Engineer: The target is a MoaD/ThiS family protein from Archaea, and this is its sequence: MPATSESEIRVTGFVRCMKIEVRSGDETYYVDSDKPISVGSVLDNLGIAHSTVLAVIGDTIIPHTSIISDDVSIELVIVSSGG
The starting antibody, heavy and light variable domains: VH: EVKLHQSGAELVNPGASVKISCKAPGYDFILSRMEWVKQRPGHGLEWIGEILPKNGKTNYNEKFKDKATFTADTSSNTAYMQLSSLTSDDSAVYYCAKDQYQYWGQGTTVTVSS VL: DIELTQSPSSMYASLGERVTITCKASQDVGDQLNWFQQKPGKSPKTLIYHADDLMDGVPSRFSGSGSGQDYSLIISSLEFEDMGIYYCLQLYSDPVTFGGGTKLELK

Structure prediction before any mutation:
Amino acid sequence: MPATSESEIRVTGFVRCMKIEVRSGDETYYVDSDKPISVGSVLDNLGIAHSTVLAVIGDTIIPHTSIISDDVSIELVIVSSGG
Amino acid sequence: EVKLHQSGAELVNPGASVKISCKAPGYDFILSRMEWVKQRPGHGLEWIGEILPKNGKTNYNEKFKDKATFTADTSSNTAYMQLSSLTSDDSAVYYCAKDQYQYWGQGTTVTVSS
Amino acid sequence: DIELTQSPSSMYASLGERVTITCKASQDVGDQLNWFQQKPGKSPKTLIYHADDLMDGVPSRFSGSGSGQDYSLIISSLEFEDMGIYYCLQLYSDPVTFGGGTKLELK
Repeated sequence: MPATSESEIRVTGFVRCMKIEVRSGDETYYVDSDKPISVGSVLDNLGIAHSTVLAVIGDTIIPHTSIISDDVSIELVIVSSGG
Repeated sequence: EVKLHQSGAELVNPGASVKISCKAPGYDFILSRMEWVKQRPGHGLEWIGEILPKNGKTNYNEKFKDKATFTADTSSNTAYMQLSSLTSDDSAVYYCAKDQYQYWGQGTTVTVSS
Repeated sequence: DIELTQSPSSMYASLGERVTITCKASQDVGDQLNWFQQKPGKSPKTLIYHADDLMDGVPSRFSGSGSGQDYSLIISSLEFEDMGIYYCLQLYSDPVTFGGGTKLELK
């Protein structure tokens, strides 16, 4: 049966898994998680030093302590550490 | 720690509408869905639904699809739930929650006069 | 809908006692289960997310365990401030559902 009506079969098994897209320059990385994780943990997973980047979504800077709990695309902006 | 701030208590007439707000920090508002929950004494907690502020996508509990309407305003980092055609059954405390229920708002009491 | 059955519905316990509260789901919820506390007149406070992950600022006497359909909240040594109602909730399948609560009172 190629399709089922909503009245006959209830879709269950929704899992709150997330795929976190991380863009850094020309590179795109992905981190999967089945639970909330911090931006810092995402960076650790990718081997990226926290002090070298800012995490940004659209126009909003996201602190590295922020918790990610849904699908998101994060842009990393390289920061000058000075001197 | 994420702090969610809800609008104040409402005393409303039957048949009216009410709009409840929930404000999150800007760095958190776009990161996850905003959840809405109803609590009545003797009825426990009921999921009303959720909105993803990033794109405005909503997901309603079938029980509440004709009662509740969600919106989100990314410029103010505020989500809204409007409850329509109020009856005494709508008298409850309403909570927002975020980040897979890690953080909860302080609650908004809605009282529908009889 | 996934039904969550908490046990016991209420209990009395003494200071320093080990307390175990259980939550049984009508189907596997894939560790997508949270525990929260609610004190009279207050908003919910999440203690445990994802079955066994402790929220920051929650005392280490709280822990979560279990998998599949069977989950537990454990308080290793009950303190006065732990009085209140404890709930489980599942995020695995829509609609999100809640346990009926366990009222914890001091002897």

Analyst: Everything said here about structure or binding is computed, resting on a model's view of the interface and not on any measurement. Residues are numbered sequentially along each chain.

Engineer: The first step is heavy R33->F/light H50->Q. Describe its binding consequence.

Analyst: Decline, by the prediction, so the start remains the running best. Heavy R33, in CDR-H1, forms a salt bridge with the target's D70. Light H50, in CDR-L2, hydrogen-bonds to the backbone of the target's D34 and rests against D34 and K35. The model can't place either replacement with confidence. A likely factor is that phenylalanine has no charge to offer D70.

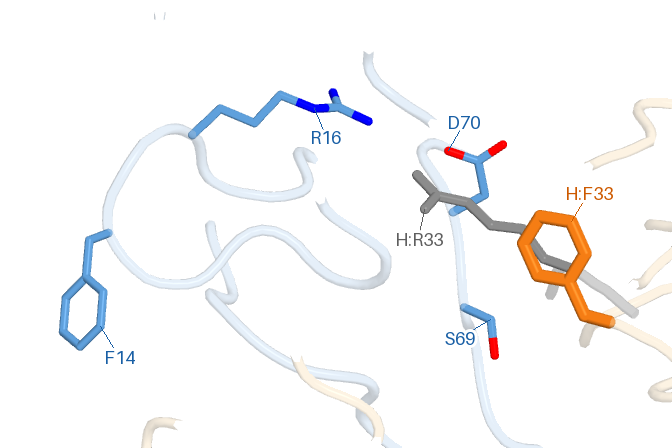
Close-up of heavy R33->F, with the old side chain in gray, the new one in orange and the target's F14, R16, S69 and D70 in blue. These views use one predicted model apiece and draw its polar contacts as dashes; a bond that most other predictions lack is treated as absent in the text.

Engineer: Next is heavy Q102->L/light Y92->W, in CDR-H3 and CDR-L3. What does it do to binding?

Analyst: It strengthens predicted binding, and both substitutions carry forward. Heavy L102 sits against the target's P36, as Q102 did, and a greasy side chain probably suits proline better than a polar one. Light Y92 lay on the target's G13 and V15; W92 instead makes slight contact with T12, F14 and R16. A hydrogen bond from heavy R33's backbone to D70 disappears. The step doesn't show which substitution matters more.

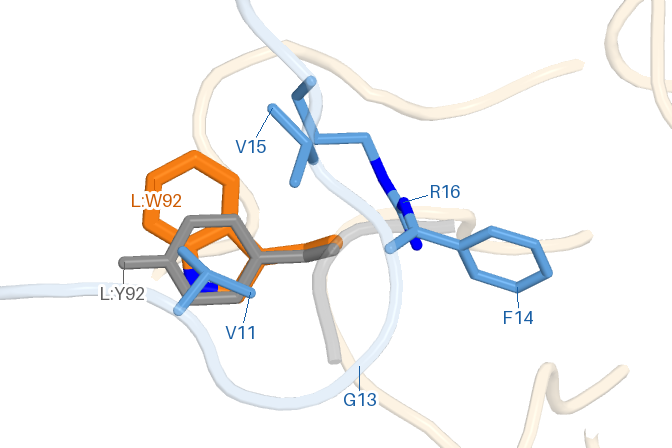
Close-up of light Y92->W with the target's V11, G13, F14, V15 and R16.

Engineer: On that design, heavy S32->N/light S93->D changes CDR-H1 and CDR-L3. Is binding better, or not?

Analyst: Not better; it is predicted to be about unchanged, and the pair is not kept. Heavy S32 only grazes the target's S69 and D70, while N32 hydrogen-bonds to S69's side chain and to the backbone of I67 and S69. Light D93 touches V11 and R16 lightly, where S93 touched T12. Elsewhere, heavy I30 loses its contact with I57 and heavy D99 its hydrogen bond to S69. Those losses may offset the new bonds.

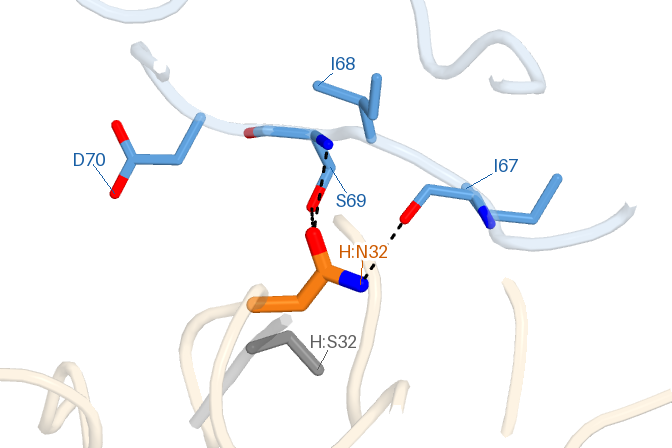
Close-up of heavy S32->N with the target's I67, I68, S69 and D70.

Engineer: Heavy S32->N returns, now as heavy S32->N/light D94->G. Does it improve binding, or is it a liability?

Analyst: It improves predicted binding, and both substitutions join the running best. Heavy N32 makes the same hydrogen bonds to the target's I67 and S69, and heavy D99's bond to S69 is again lost. In CDR-L3, light D94 brushes T12 and G13, whereas G94 brushes V11 and F14. Asparagine's polar side chain plausibly suits this stretch, but the previous step shows that it doesn't guarantee a gain, so the partner may matter.

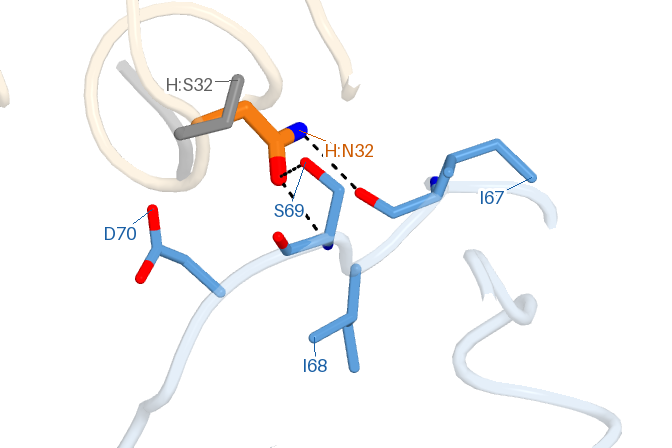
Close-up of heavy S32->N, here paired with light D94->G, with the target's I67, I68, S69 and D70.

Engineer: Now light D53->G/light G94->L, in CDR-L2 and CDR-L3. Is this variant a stronger binder?

Analyst: No, it's predicted to be weaker, and the running best stands. Light D53 forms a salt bridge with the target's K35; G53 has no lasting contact. Light L94 merely grazes R16, in place of G94's slight contact with V11 and F14. Light H50 also loses a hydrogen bond to D34. Leaving K35 without its acidic partner probably contributes.

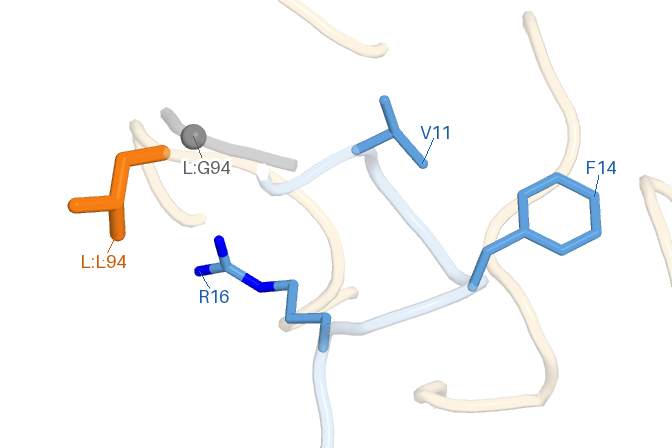
Close-up of light G94->L with the target's V11, F14 and R16.

Engineer: Would you expect heavy R33->V/light D53->N to loosen this binder's hold on the target?

Analyst: Yes, the prediction is that it loosens by a large margin, so neither is kept. Heavy R33 pairs with the target's D70 and also lies on G13; light D53 pairs with K35. Neither new side chain is confidently placed. Valine and asparagine are both uncharged, so neither can restore a salt bridge, which plausibly explains much of the drop.

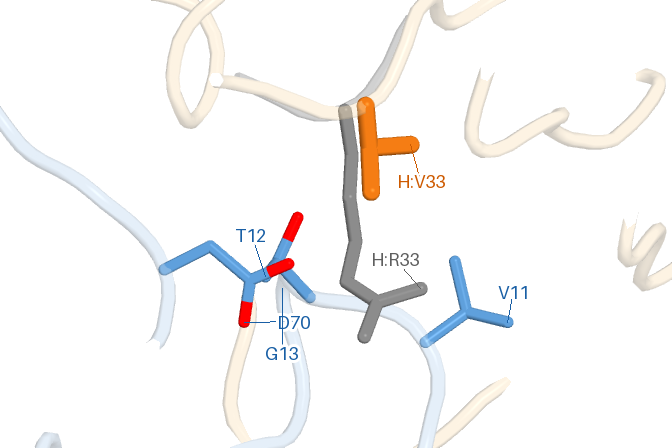
Close-up of heavy R33->V with the target's V11, T12, G13 and D70.

Engineer: The next step has three parts, heavy L31->I/heavy Q100->S/light G94->Q. Describe the binding consequence.

Analyst: None, or close to it, in the prediction; the running best stays put. In CDR-H1, heavy L31 touches the target's I57 and V72, while I31 keeps only I57. In CDR-H3, heavy Q100 rests on P36 and S69 and hydrogen-bonds to S69's backbone; S100 just skims both. Light Q94 has slight contact with T12 and F14, and light H50 loses its bond to D34's backbone. The contacts don't explain why these losses cost so little.

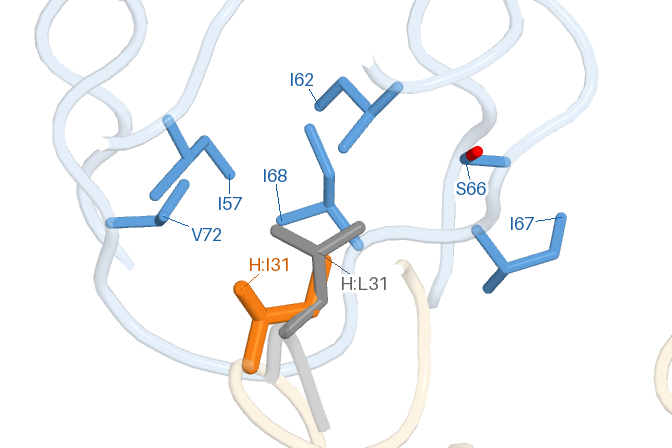
Close-up of heavy L31->I with the target's I57, I62, S66, I67, I68 and V72.

Engineer: What does heavy R33->T/heavy Q100->T do to binding?

Analyst: It weakens predicted binding severely, and it is dropped. Heavy T33 settles against the target's T12 instead of pairing with D70. Heavy T100 still lies on S69 but loses P36 and the hydrogen bond to S69's backbone. Threonine's lack of charge at 33 is the likelier problem, since Q100->S came in a step with no net loss, though this pair doesn't separate the two.

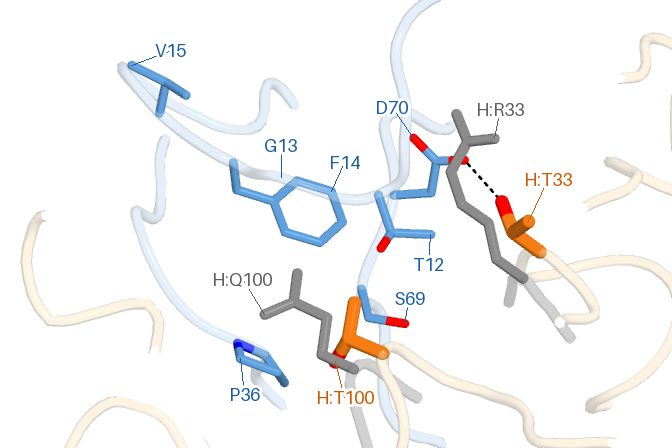
Close-up of heavy Q100->T and heavy R33->T with the target's T12, G13, F14, V15, P36, S69 and D70.

Engineer: Is binding better after heavy D28->L/heavy D99->E/heavy Y103->W, or not?

Analyst: Not. It's predicted to be far worse, and the running best is unchanged. Heavy L28, in CDR-H1, grazes the target's I67 just as D28 did. In CDR-H3, heavy E99 sits more firmly on I67 than D99, which also skimmed P36 and S69, and W103 loses Y103's slight touch on I67. These small shifts don't account for so large a drop.

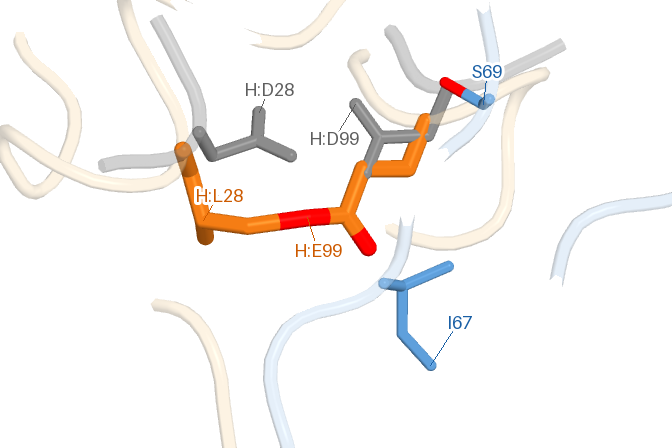
Close-up of heavy D99->E and heavy D28->L with the target's I67 and S69.

Engineer: Does heavy N59->D/heavy L102->V improve binding, or is it a liability?

Analyst: It's a liability, with a large predicted loss, and it is not kept. Heavy N59, in CDR-H2, hydrogen-bonds to the backbone of the target's T12; D59 only brushes T12. Heavy V102 has a weaker grip on P36 than L102, perhaps because valine is smaller. Heavy Y27 gains contact with S66, but heavy R33 now lies near R10, which has the same charge.

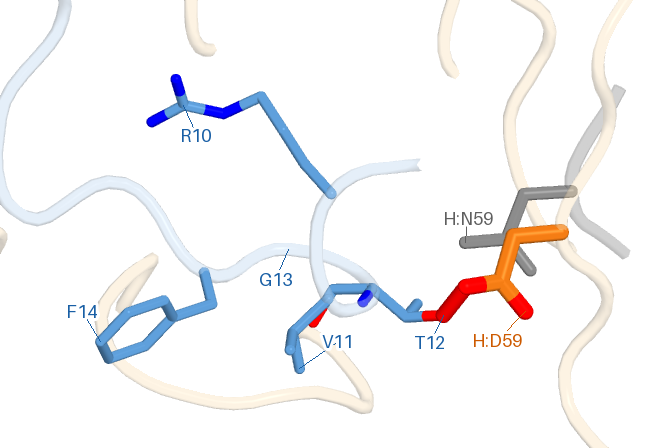
Close-up of heavy N59->D with the target's R10, V11, T12, G13 and F14.

Engineer: Is the heavy L52->N/heavy D99->I/heavy Q100->S variant a stronger binder?

Analyst: Yes, it's predicted to be stronger, and all three substitutions carry forward. In CDR-H3, heavy I99 rests on the target's I67, where D99 made only slight contact; a greasy side chain is a natural match for isoleucine. S100 gives up Q100's hydrogen bond to S69 and skims V15, P36 and S69. In CDR-H2, N52 touches D70 as lightly as L52 did, but nearby heavy K54 gains a salt bridge with D70. The credit can't be divided among the three.

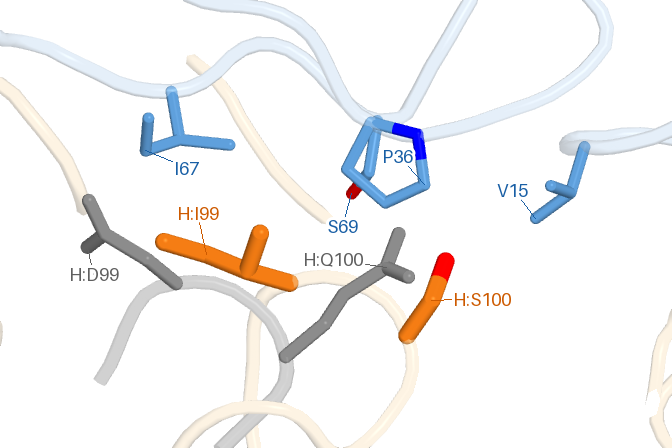
Close-up of heavy Q100->S and heavy D99->I with the target's V15, P36, I67 and S69.

Engineer: Heavy N52->L/light G94->D puts the starting residues back at two positions. Would you expect it to loosen the hold?

Analyst: Yes, it is predicted to loosen greatly, so N52 and G94 stay. Heavy L52 has no steady contact with the target, and heavy K54 loses its salt bridge with D70. Light D94 lies on F14, where G94 only touched V11. Losing the charge pair at D70 may be part of the cost, but the step doesn't isolate it.

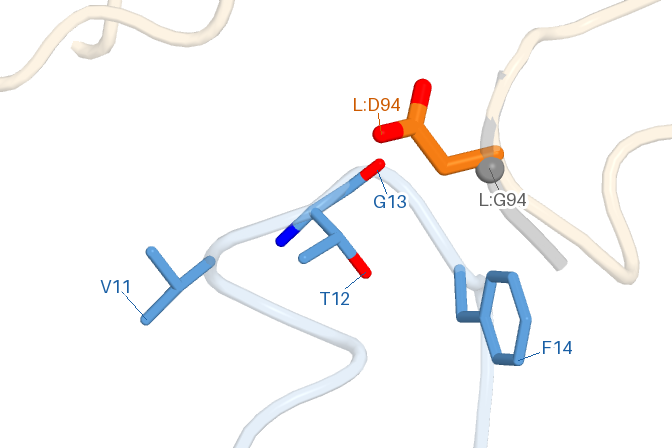
Close-up of light G94->D with the target's V11, T12, G13 and F14.

Engineer: Describe the binding consequence of heavy R33->V/heavy L102->K/light H50->E.

Analyst: Decline, and a large one by the prediction; nothing is kept. The running best has heavy R33 paired with the target's D70, heavy L102 on P36, and light H50 hydrogen-bonded to D34. None of the three replacements gets a confident position. Charge is a plausible reason: valine can't pair with D70, and glutamate would bring a negative charge towards D34.

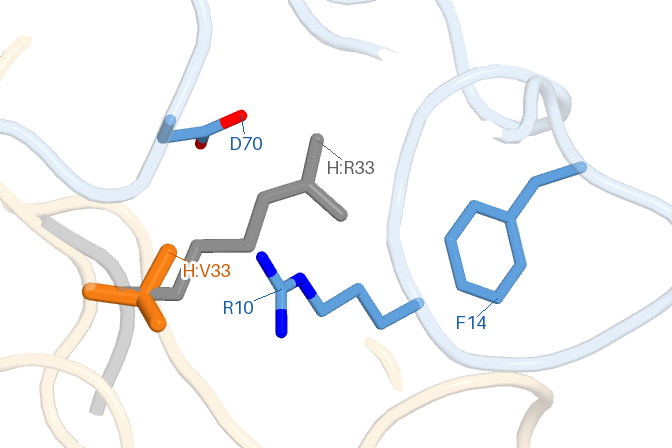
Close-up of heavy R33->V with the target's R10, F14 and D70.

Engineer: What does heavy T58->I/heavy S100->N do to binding?

Analyst: It weakens predicted binding, so the running best holds. Position 58, in CDR-H2, has no steady target contact before or after. Heavy N100 hydrogen-bonds to the target's R16 and lies on R16 and P36, heavy N52 gains a hydrogen bond to D70, and heavy I99 reaches P36. Against that, heavy K54 loses its salt bridge with D70. That loss may matter, but the contacts alone don't explain the result.

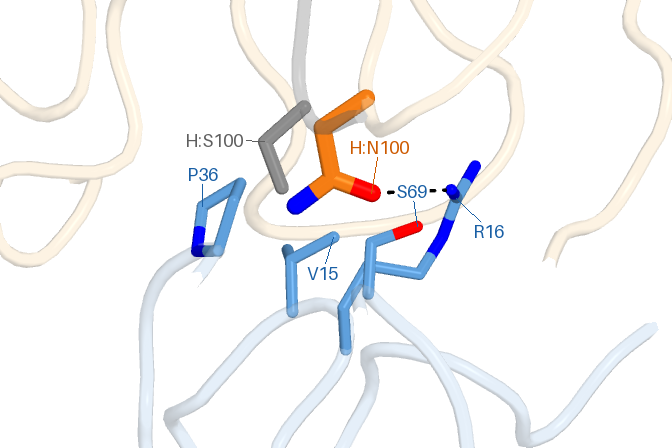
Close-up of heavy S100->N with the target's V15, R16, P36 and S69.

Engineer: Is binding better after heavy N32->D/heavy L102->F/light S93->T, or not?

Analyst: Not. It's far worse in the prediction, and all three are dropped. Heavy D32 keeps a hydrogen bond to the side chain of the target's S69 but loses those to the backbone of I67 and S69. It also sits near D70, where two negative charges probably repel. Heavy F102 covers I67 as well as P36, light T93 grazes F14, and heavy K54's salt bridge with D70 is lost.

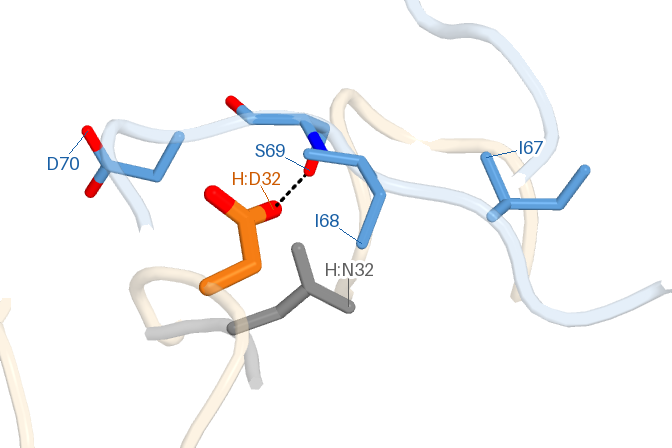
Close-up of heavy N32->D with the target's I67, I68, S69 and D70.

Engineer: Does heavy T58->F/heavy L102->Y improve binding, or is it a liability?

Analyst: It's a liability, again with a large predicted loss, and the running best stays. Heavy F58 finds new contacts with the target's S5, E6 and S7, and heavy Y102 reaches I67 as well as P36. Light Y49 loses its contact with P36. The added contact brings no predicted benefit, perhaps because phenylalanine's greasy ring is a poor match for such polar residues.

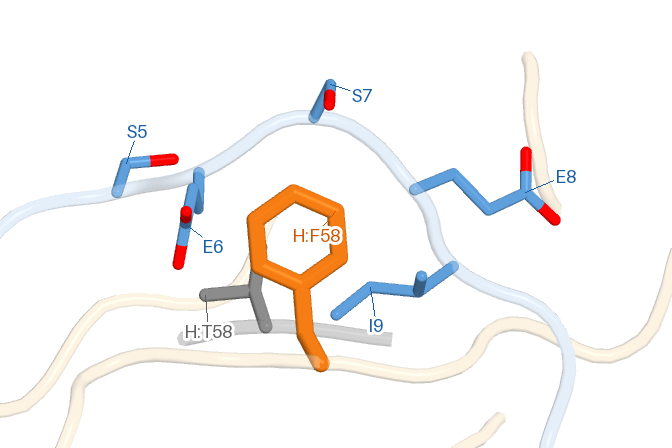
Close-up of heavy T58->F with the target's S5, E6, S7, E8 and I9.

Engineer: Is the heavy R33->W/heavy K54->G variant a stronger binder?

Analyst: No, it's predicted to be a weaker binder, and it is set aside. Heavy W33 still lies on the target's D70 and hydrogen-bonds to it, but G54 has no steady contact. The running best has two positive side chains paired with D70 and this variant has none, which is a plausible reason for the loss.

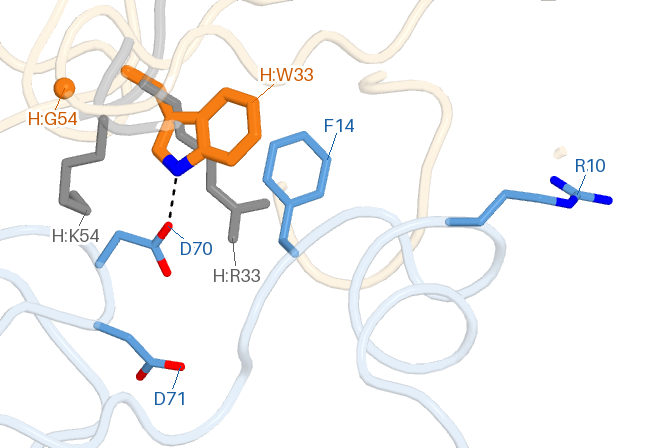
Close-up of heavy R33->W and heavy K54->G with the target's R10, F14, D70 and D71.

Engineer: Would you expect heavy G26->D/light Y49->E to loosen the hold?

Analyst: Yes, it is predicted to loosen, and neither substitution is kept. Heavy D26, in CDR-H1, grazes the target's T60 just as G26 did. Light Y49, a framework residue, rests on P36, while E49 only skims K35 and P36. Glutamate has no aromatic ring to lay against proline, which may be the cost. Heavy I99 gains contact with P36, without rescuing the prediction.

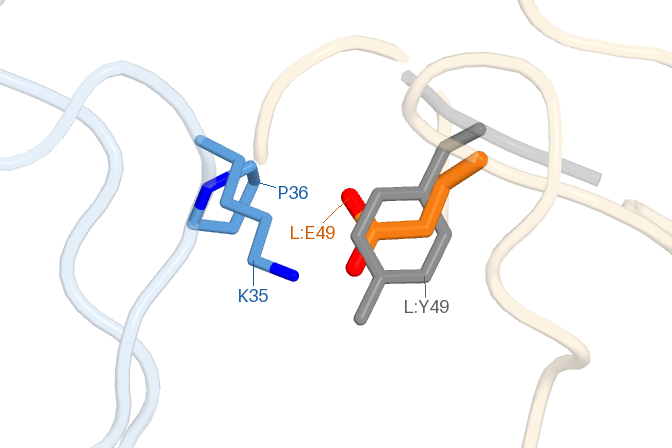
Close-up of light Y49->E with the target's K35 and P36.

Engineer: Which design is the overall best, and how does it differ from the start?

Analyst: It is the one built by heavy L52->N/heavy D99->I/heavy Q100->S. Relative to the start, it also carries heavy S32->N, heavy Q102->L, light Y92->W and light D94->G. It is predicted to bind far better than the start, with moderate confidence in the modelled interface. Its sequence: VH: EVKLHQSGAELVNPGASVKISCKAPGYDFILNRMEWVKQRPGHGLEWIGEINPKNGKTNYNEKFKDKATFTADTSSNTAYMQLSSLTSDDSAVYYCAKISYLYWGQGTTVTVSS VL: DIELTQSPSSMYASLGERVTITCKASQDVGDQLNWFQQKPGKSPKTLIYHADDLMDGVPSRFSGSGSGQDYSLIISSLEFEDMGIYYCLQLWSGPVTFGGGTKLELK

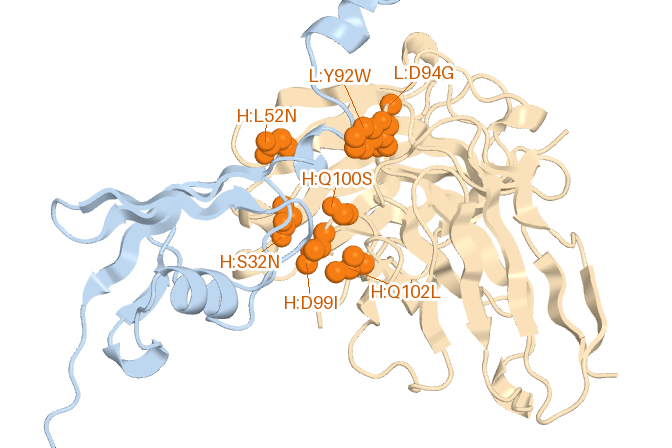
The whole final complex, with the target in pale blue, the binder in pale orange and the side chains that differ from the start as orange spheres.

Engineer: So what does this target want from a binder?

Analyst: The predictions favor positive charge facing the target's D70. Heavy R33 is the clearest case: phenylalanine, valine, threonine and tryptophan all come in losing steps, though always with partners. Heavy K54 appears to help from CDR-H2. Beside them, heavy N32 suits I67 and S69, while aspartate there risks repulsion from D70.

Around P36 and I67, the predictions favor greasy side chains of moderate size: leucine at heavy 102 and isoleucine at heavy 99. Valine, lysine, phenylalanine and tyrosine at 102 all appear in heavy losses, as does glutamate at 99. Heavy 100 can be a small serine, and heavy N59 is best left alone.

On the light chain, D53 answers K35, H50 bonds to D34 and Y49 covers P36; every step that replaces one of them is predicted to lose. W92 and G94 belong to the best design, but their separate worth is unproven.

What to avoid is removing a charge that has a partner, placing acid near D70 or D34, and counting contacts as gains in themselves. Since most substitutions were tried in company, these are leanings rather than rules.